# Mutating a minibinder against UPF0225 protein CMH17_00460

The target, UPF0225 protein CMH17_00460 from Gammaproteobacteria: MSDQDCPCLSGKTYQDCCGLLHQGKQTAVTAEQLMRSRYSAFVMKQSNYLQTTLHPSQRQPDDTNSLQQTMQTTQWLGLTIIEHSQDGDEAEVEFIAFYLDNPMGQLHERSRFCRQDGLWFYLDGEFLPPIKLGRNDKCICGSGKKLKRCHG

The starting 84-residue minibinder: KKKKKKERYSSFFFIEMLKKYRQIVKQIKENEDDDDVIDEIVEEFILNDKQLEMFDRLIELQYPGRINSKERKKLIRVIDKKKQ

The target's site combines hydrophobic side chains (Phe42, Trp76, Leu107, Phe127), polar groups (Arg38, Glu109, Tyr122) and an acidic strand segment around Gly125. All structures here are computed models, and every binding outcome is a prediction drawn from them. Each mutant alters the working design, meaning the best binder so far, and is compared with it.

## Lys6→Asn + Ser10→Tyr + Arg57→Phe

Q: What happens with two fewer charges and two more rings?

A: Predicted binding is much weaker, so the starting design stays. Originally, binder Lys6 pairs with target Glu126, and binder Arg57 hydrogen-bonds to target Phe127's backbone. The mutant cannot be placed reliably, leaving the cause unknown.

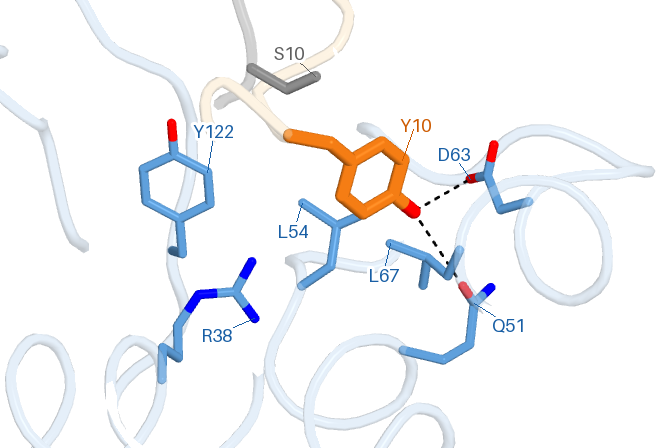
Ser10→Tyr, old side chain gray and new orange, with target residues including Leu54 and Tyr122 in blue. Each close-up shows one of several predicted models, with close polar atoms joined by dashes; the text follows the consensus of the predictions, so the two can differ.

## Ser10→Thr

Q: Does one extra methyl group matter?

A: This mutant is a better predicted binder and becomes the working design. Serine only grazes target Tyr122, whereas threonine rests against it. That closer fit plausibly outweighs binder Tyr63's lost contacts with target Leu128 and Pro130.

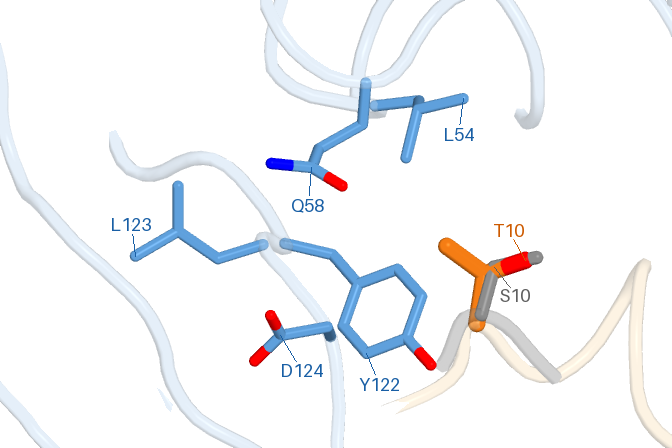
Ser10→Thr beside target Tyr122, Leu123 and Asp124.

## Tyr9→Phe + Glu16→Tyr + Arg57→Gln

Q: What follows from changing the loop and two helices together?

A: The mutant is predicted to bind worse and is dropped. Binder Phe9 keeps the backbone hydrogen bond to target Gly125, but Tyr16 only brushes target Thr70 and Gln57 makes no lasting contact. Binder Met54 also leaves target Phe127, which may contribute.

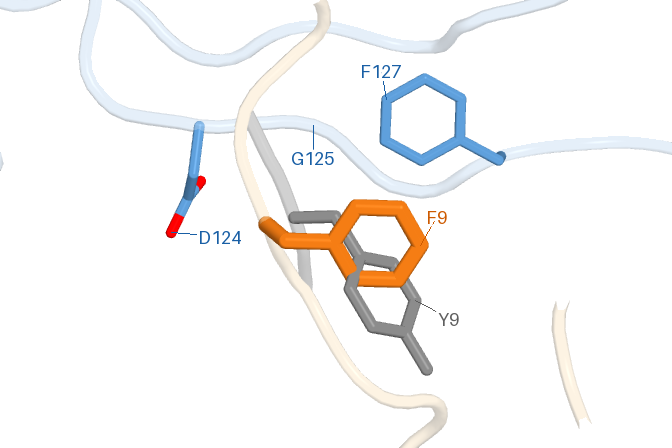
Tyr9→Phe with target Gly125 and Phe127.

## Arg8→Pro + Phe14→Tyr + Arg22→Met

Q: What if two arginines go and a ring gains a hydroxyl?

A: The result is a poorer predicted binder and is discarded. The binder sits differently: position 8 moves from the target's Asp124 region to Gln60, Tyr14 loses target Leu107, and position 22 loses its salt bridge to target Asp101.

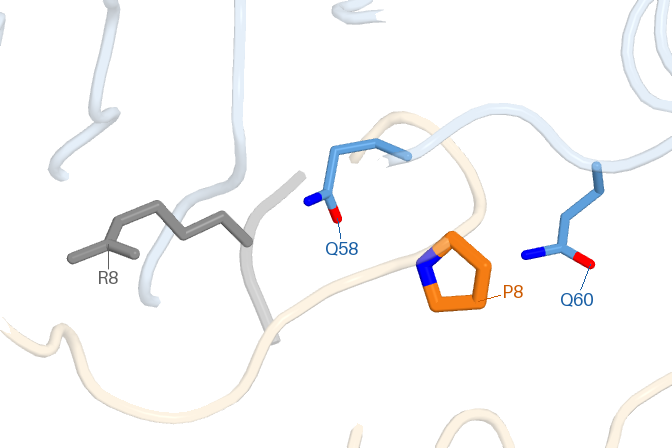
Arg8→Pro near target Gln58 and Gln60, with the old binder overlaid on the new pose.

## Lys50→Arg

Q: Does the type of positive side chain matter here?

A: Predicted binding is essentially unchanged, and the working design stays. Lysine has no stable partner and arginine merely skims target Gln60, suggesting a peripheral position.

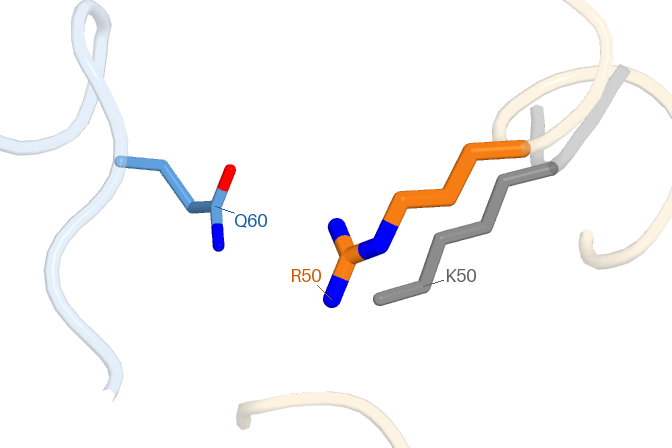
Lys50→Arg near target Gln60.

## Phe12→Glu + Ile15→Leu + Lys50→Arg

Q: How does a mutant fare with an acid replacing an interface ring?

A: It is expected to be a stronger binder, and all three mutations carry forward. Binder Phe12 lies among target Phe42, Leu50, Leu54 and Leu67. Glutamate still touches target Phe42 and Leu67 while forming a salt bridge with Arg38, which probably offsets the cost of a charge in greasy surroundings. Binder Leu15 trades target Thr70 for Phe42 and may share the credit; binder Arg50 has no steady partner.

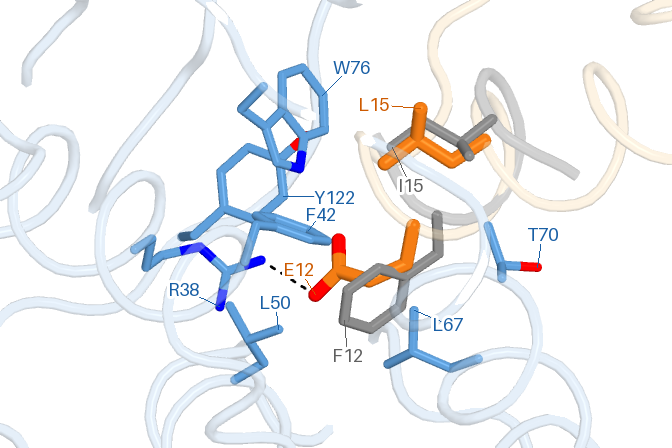
Phe12→Glu + Ile15→Leu with target Arg38, Phe42 and Trp76.

## Ser11→Thr + Phe13→Leu + Asp39→Glu

Q: What do three conservative swaps do?

A: They are predicted to stabilize the complex and are kept. Binder Thr11 preserves serine's hydrogen bonds to target Glu109 and Tyr122 and adds packing against the latter, while binder Leu15 gains target Leu107. The other two mutations make no sustained contact, so threonine is the likeliest contributor, though it is not tested alone.

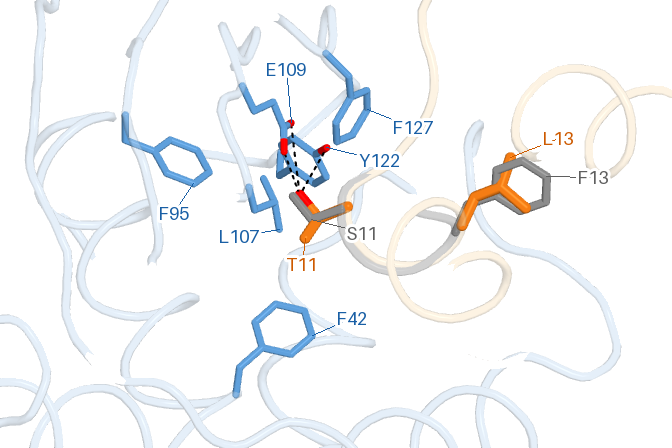
Ser11→Thr + Phe13→Leu with target Phe42, Glu109 and Tyr122.

## Glu16→Leu + Phe45→Tyr + Gln62→Val

Q: What if two polar side chains turn hydrophobic and a ring gains a hydroxyl?

A: Predicted binding is stronger, making this the working design. Binder Leu16 settles against target Ser66 and Thr70, which glutamate hardly reaches, perhaps covering that helix better. Binder Lys19 gains target Gln69, though binder Arg66 loses its bridge to target Asp101. The other two mutated positions make little or no contact.

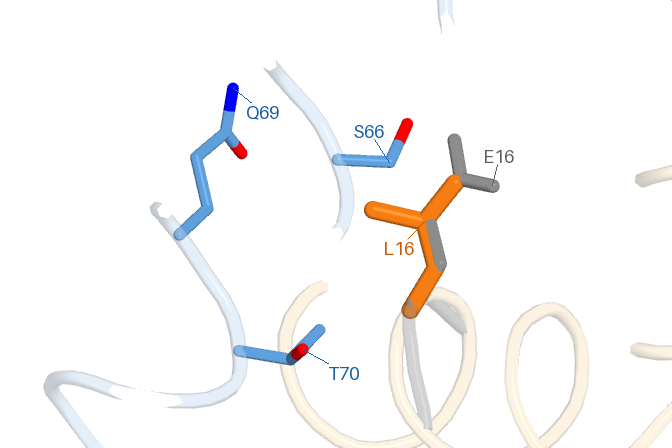
Glu16→Leu beside target Ser66, Gln69 and Thr70.

## Tyr9→Leu + Arg22→Gln + Leu47→Lys

Q: What comes of removing a ring and relocating a positive charge?

A: The mutant is predicted to bind far worse and is set aside. Binder Leu9 retains tyrosine's contacts, position 22's salt bridge to target Asp101 becomes a hydrogen bond, and binder Leu16 loses target Thr70. These modest shifts hardly explain so large a drop.

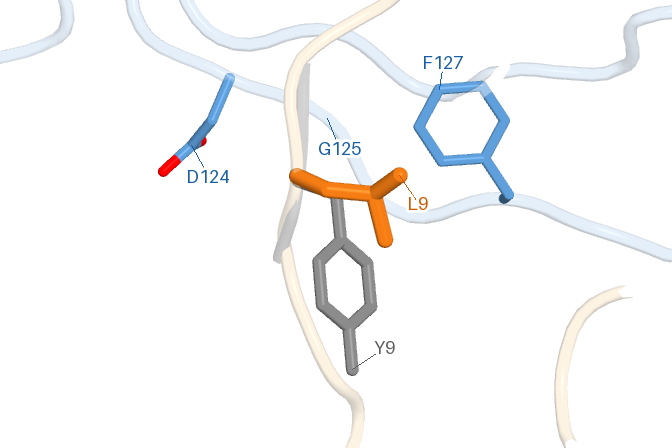
Tyr9→Leu with target Asp124, Gly125 and Phe127.

## Tyr9→Leu + Lys19→Leu + Asn48→Ile

Q: How does the same leucine fare in different company?

A: This is a much poorer predicted binder, also discarded. Binder Leu19 adds target Thr73, but binder Arg57 loses its hydrogen bond to target Phe127, and Leu16 again leaves target Thr70. Suspicion falls on the shared Tyr9→Leu, although its own contacts persist.

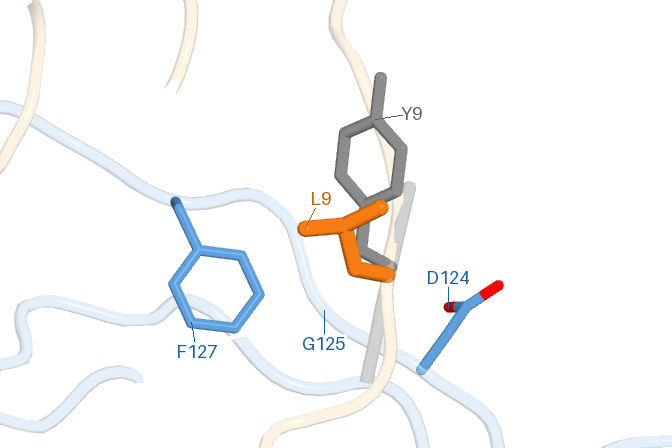
Tyr9→Leu beside target Gly125 and Phe127.

## Lys19→Leu + Arg22→Gln + Ile67→Leu

Q: What if two of those mutations return with binder Tyr9 intact?

A: Predicted binding is about the same, and nothing is adopted. Binder Leu19 spreads across target Gln69, Thr70 and Thr73, while Gln22 lets go of target Asp101. The effects may cancel, but the result further implicates Tyr9→Leu in the preceding mutants.

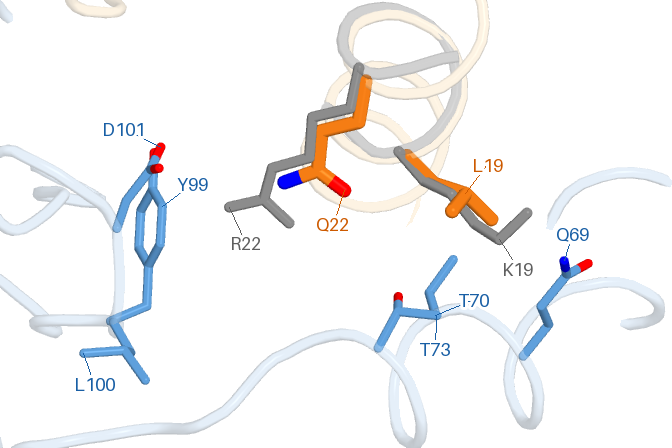
Lys19→Leu + Arg22→Gln with target Gln69, Thr73 and Asp101.

## Glu7→Ala + Leu16→Phe + Leu61→Phe

Q: What happens when two leucines become rings and an acid is trimmed?

A: A far weaker binder is expected, so the working design stands. Both phenylalanines keep the leucines' partners, and binder Phe61 adds target Pro130. However, binder Thr11 and Leu15 lose packing with target Tyr122 and Leu107, respectively. The extra bulk may unseat the binder's first helix.

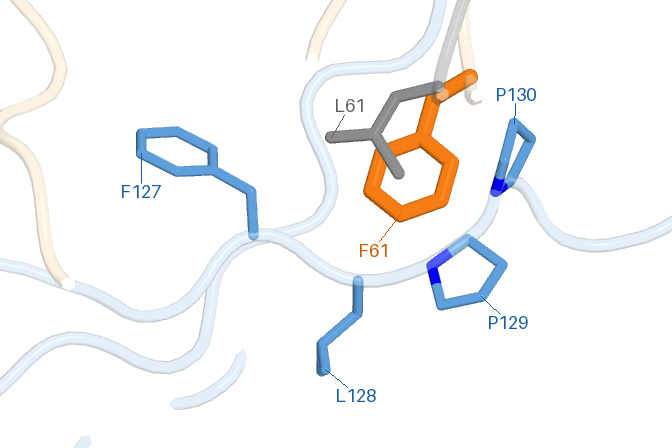
Leu61→Phe with target Phe127, Leu128, Pro129 and Pro130.

## Glu7→Ala + Arg8→Asn + Arg22→Ser

Q: How do small neutral residues compare with three charged ones?

A: They are predicted to destabilize the complex and are not kept. Binder Asn8 avoids arginine's like-charge encounter with target Arg112 but forfeits the salt bridge to target Asp124. The bridge from binder position 22 to target Asp101 also goes, though binder Arg66 forms one instead.

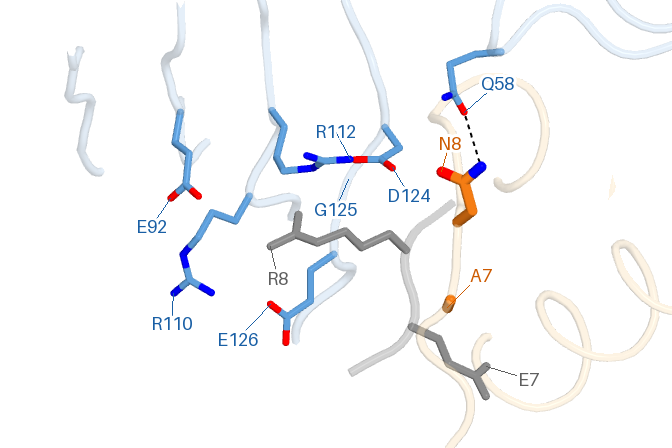
Arg8→Asn + Glu7→Ala with target Arg112, Asp124 and Glu126.

## Arg8→Tyr + Leu18→Lys + Tyr63→Met

Q: What does rearranging rings and positive charges do?

A: Predicted binding is weaker, and the mutant is dropped. Binder Tyr8 covers arginine's patch but cannot form its salt bridge with target Asp124, a possible cause. Binder Lys18 still meets target Tyr99, and position 63 shifts from target Pro103 to Pro130.

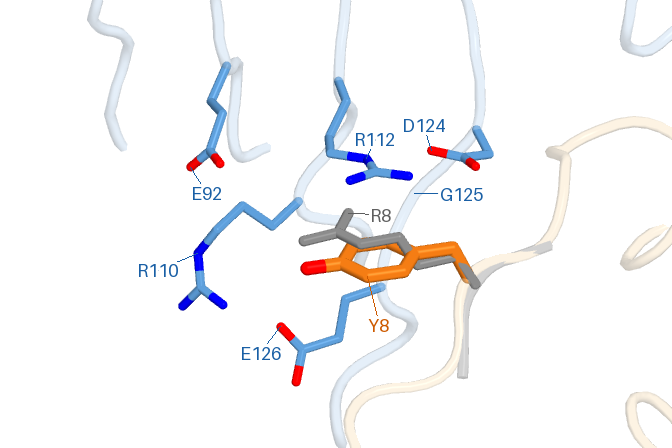
Arg8→Tyr beside target Arg112, Asp124 and Gly125.

## Tyr9→Glu + Phe14→Leu + Leu61→Tyr

Q: What if three neighbors of target Phe127 change together?

A: The mutant is predicted to bind much worse and is rejected. Binder Glu9 keeps its backbone hydrogen bond but loses target Phe127, and may be repelled by the acidic strand. Binder Tyr61 abandons target Phe127, Leu128 and Pro129, while binder Leu14 keeps phenylalanine's partners.

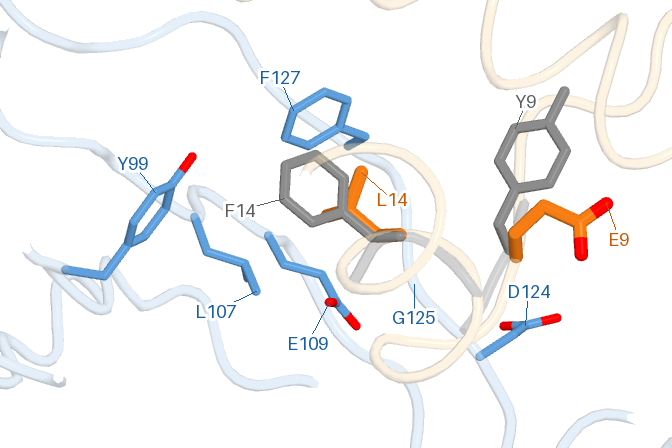
Tyr9→Glu + Phe14→Leu with target Leu107, Asp124 and Phe127.

## Glu12→Trp + Arg50→Gln + Val62→Trp

Q: How does the interface respond to two tryptophans and a glutamine?

A: They are predicted to destabilize the complex greatly, and none is retained. Binder position 12 gives up target Arg38 and Phe42 for Asp63, Ser66 and Leu67. Binder Arg8 also loses its pairing with target Asp124, so missing salt bridges are a plausible cause.

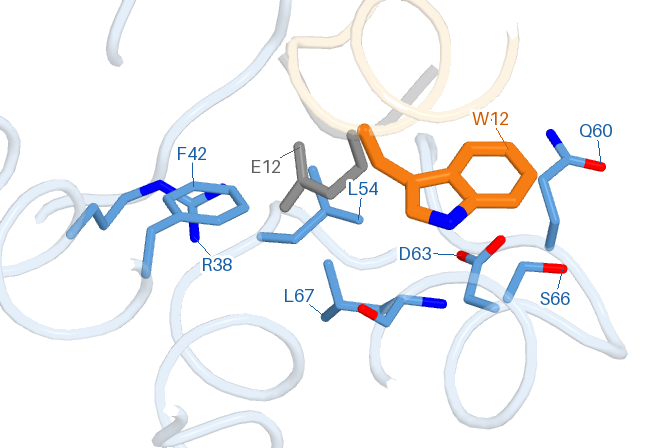
Glu12→Trp with target Arg38, Phe42, Asp63 and Leu67.

## Arg8→Asn + Thr10→Tyr + Arg50→His

Q: What if two arginines are replaced while the loop's threonine grows?

A: Predicted binding is far weaker, leaving the working design in place. Binder Tyr10 and His50 gain hydrogen bonds to target Asp63 and Gln60, respectively. Yet the bridge to target Asp124 disappears, and binder Thr11, Leu15 and Leu16 each lose some packing, possibly because tyrosine displaces their helix.

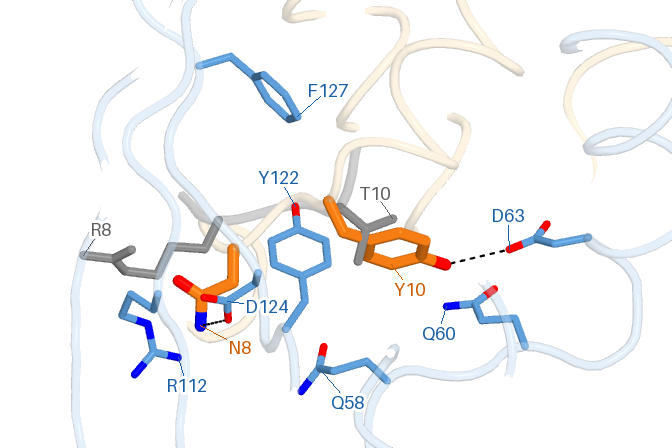
Thr10→Tyr + Arg8→Asn with target Asp63, Tyr122 and Asp124.

## The final design

The best design comes from the Glu16→Leu + Phe45→Tyr + Gln62→Val mutant, which inherits Ser10→Thr, Phe12→Glu + Ile15→Leu + Lys50→Arg, and Ser11→Thr + Phe13→Leu + Asp39→Glu. It is a far better predicted binder than the start, with a confidently modeled interface.

Its sequence: KKKKKKERYTTELFLLMLKKYRQIVKQIKENEDDDDVIEEIVEEYILNDRQLEMFDRLIELVYPGRINSKERKKLIRVIDKKKQ

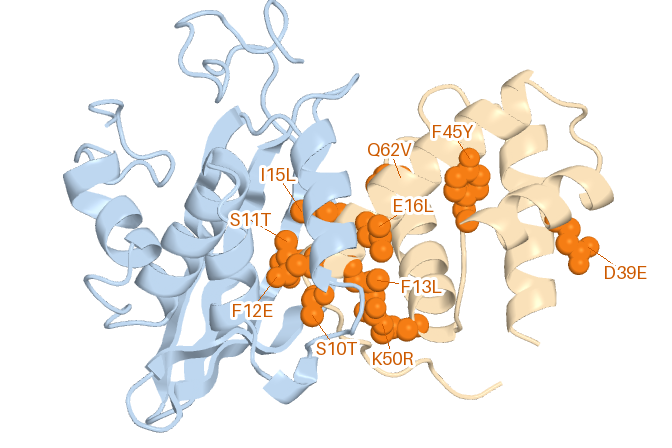
The final complex, with the target pale blue, the binder pale orange and side chains that differ from the start as orange spheres.

## What this target wants

The predictions favor threonine at binder positions 10 and 11, both fitting against target Tyr122, with the second also hydrogen-bonding to target Glu109. Along the first helix, they favor glutamate at 12 facing target Arg38, and hydrophobic residues beyond it: binder Phe14 on target Leu107 and Phe127, Leu15 on target Phe42 and Trp76, and Leu16 on target Ser66 and Thr70.

Along the target's strand, they favor keeping binder Arg8 paired with target Asp124, and binder Tyr9 and Leu61 against target Phe127. Binder positions 19, 22 and 50 appear more tolerant.

The models disfavor replacing binder Arg8 or Tyr9, or placing aromatic rings at binder positions 10, 12, 16 or 61, even where these add contacts. Since Ser10→Thr is the only predicted gain isolated on its own, the other preferences are inferences from combined mutations.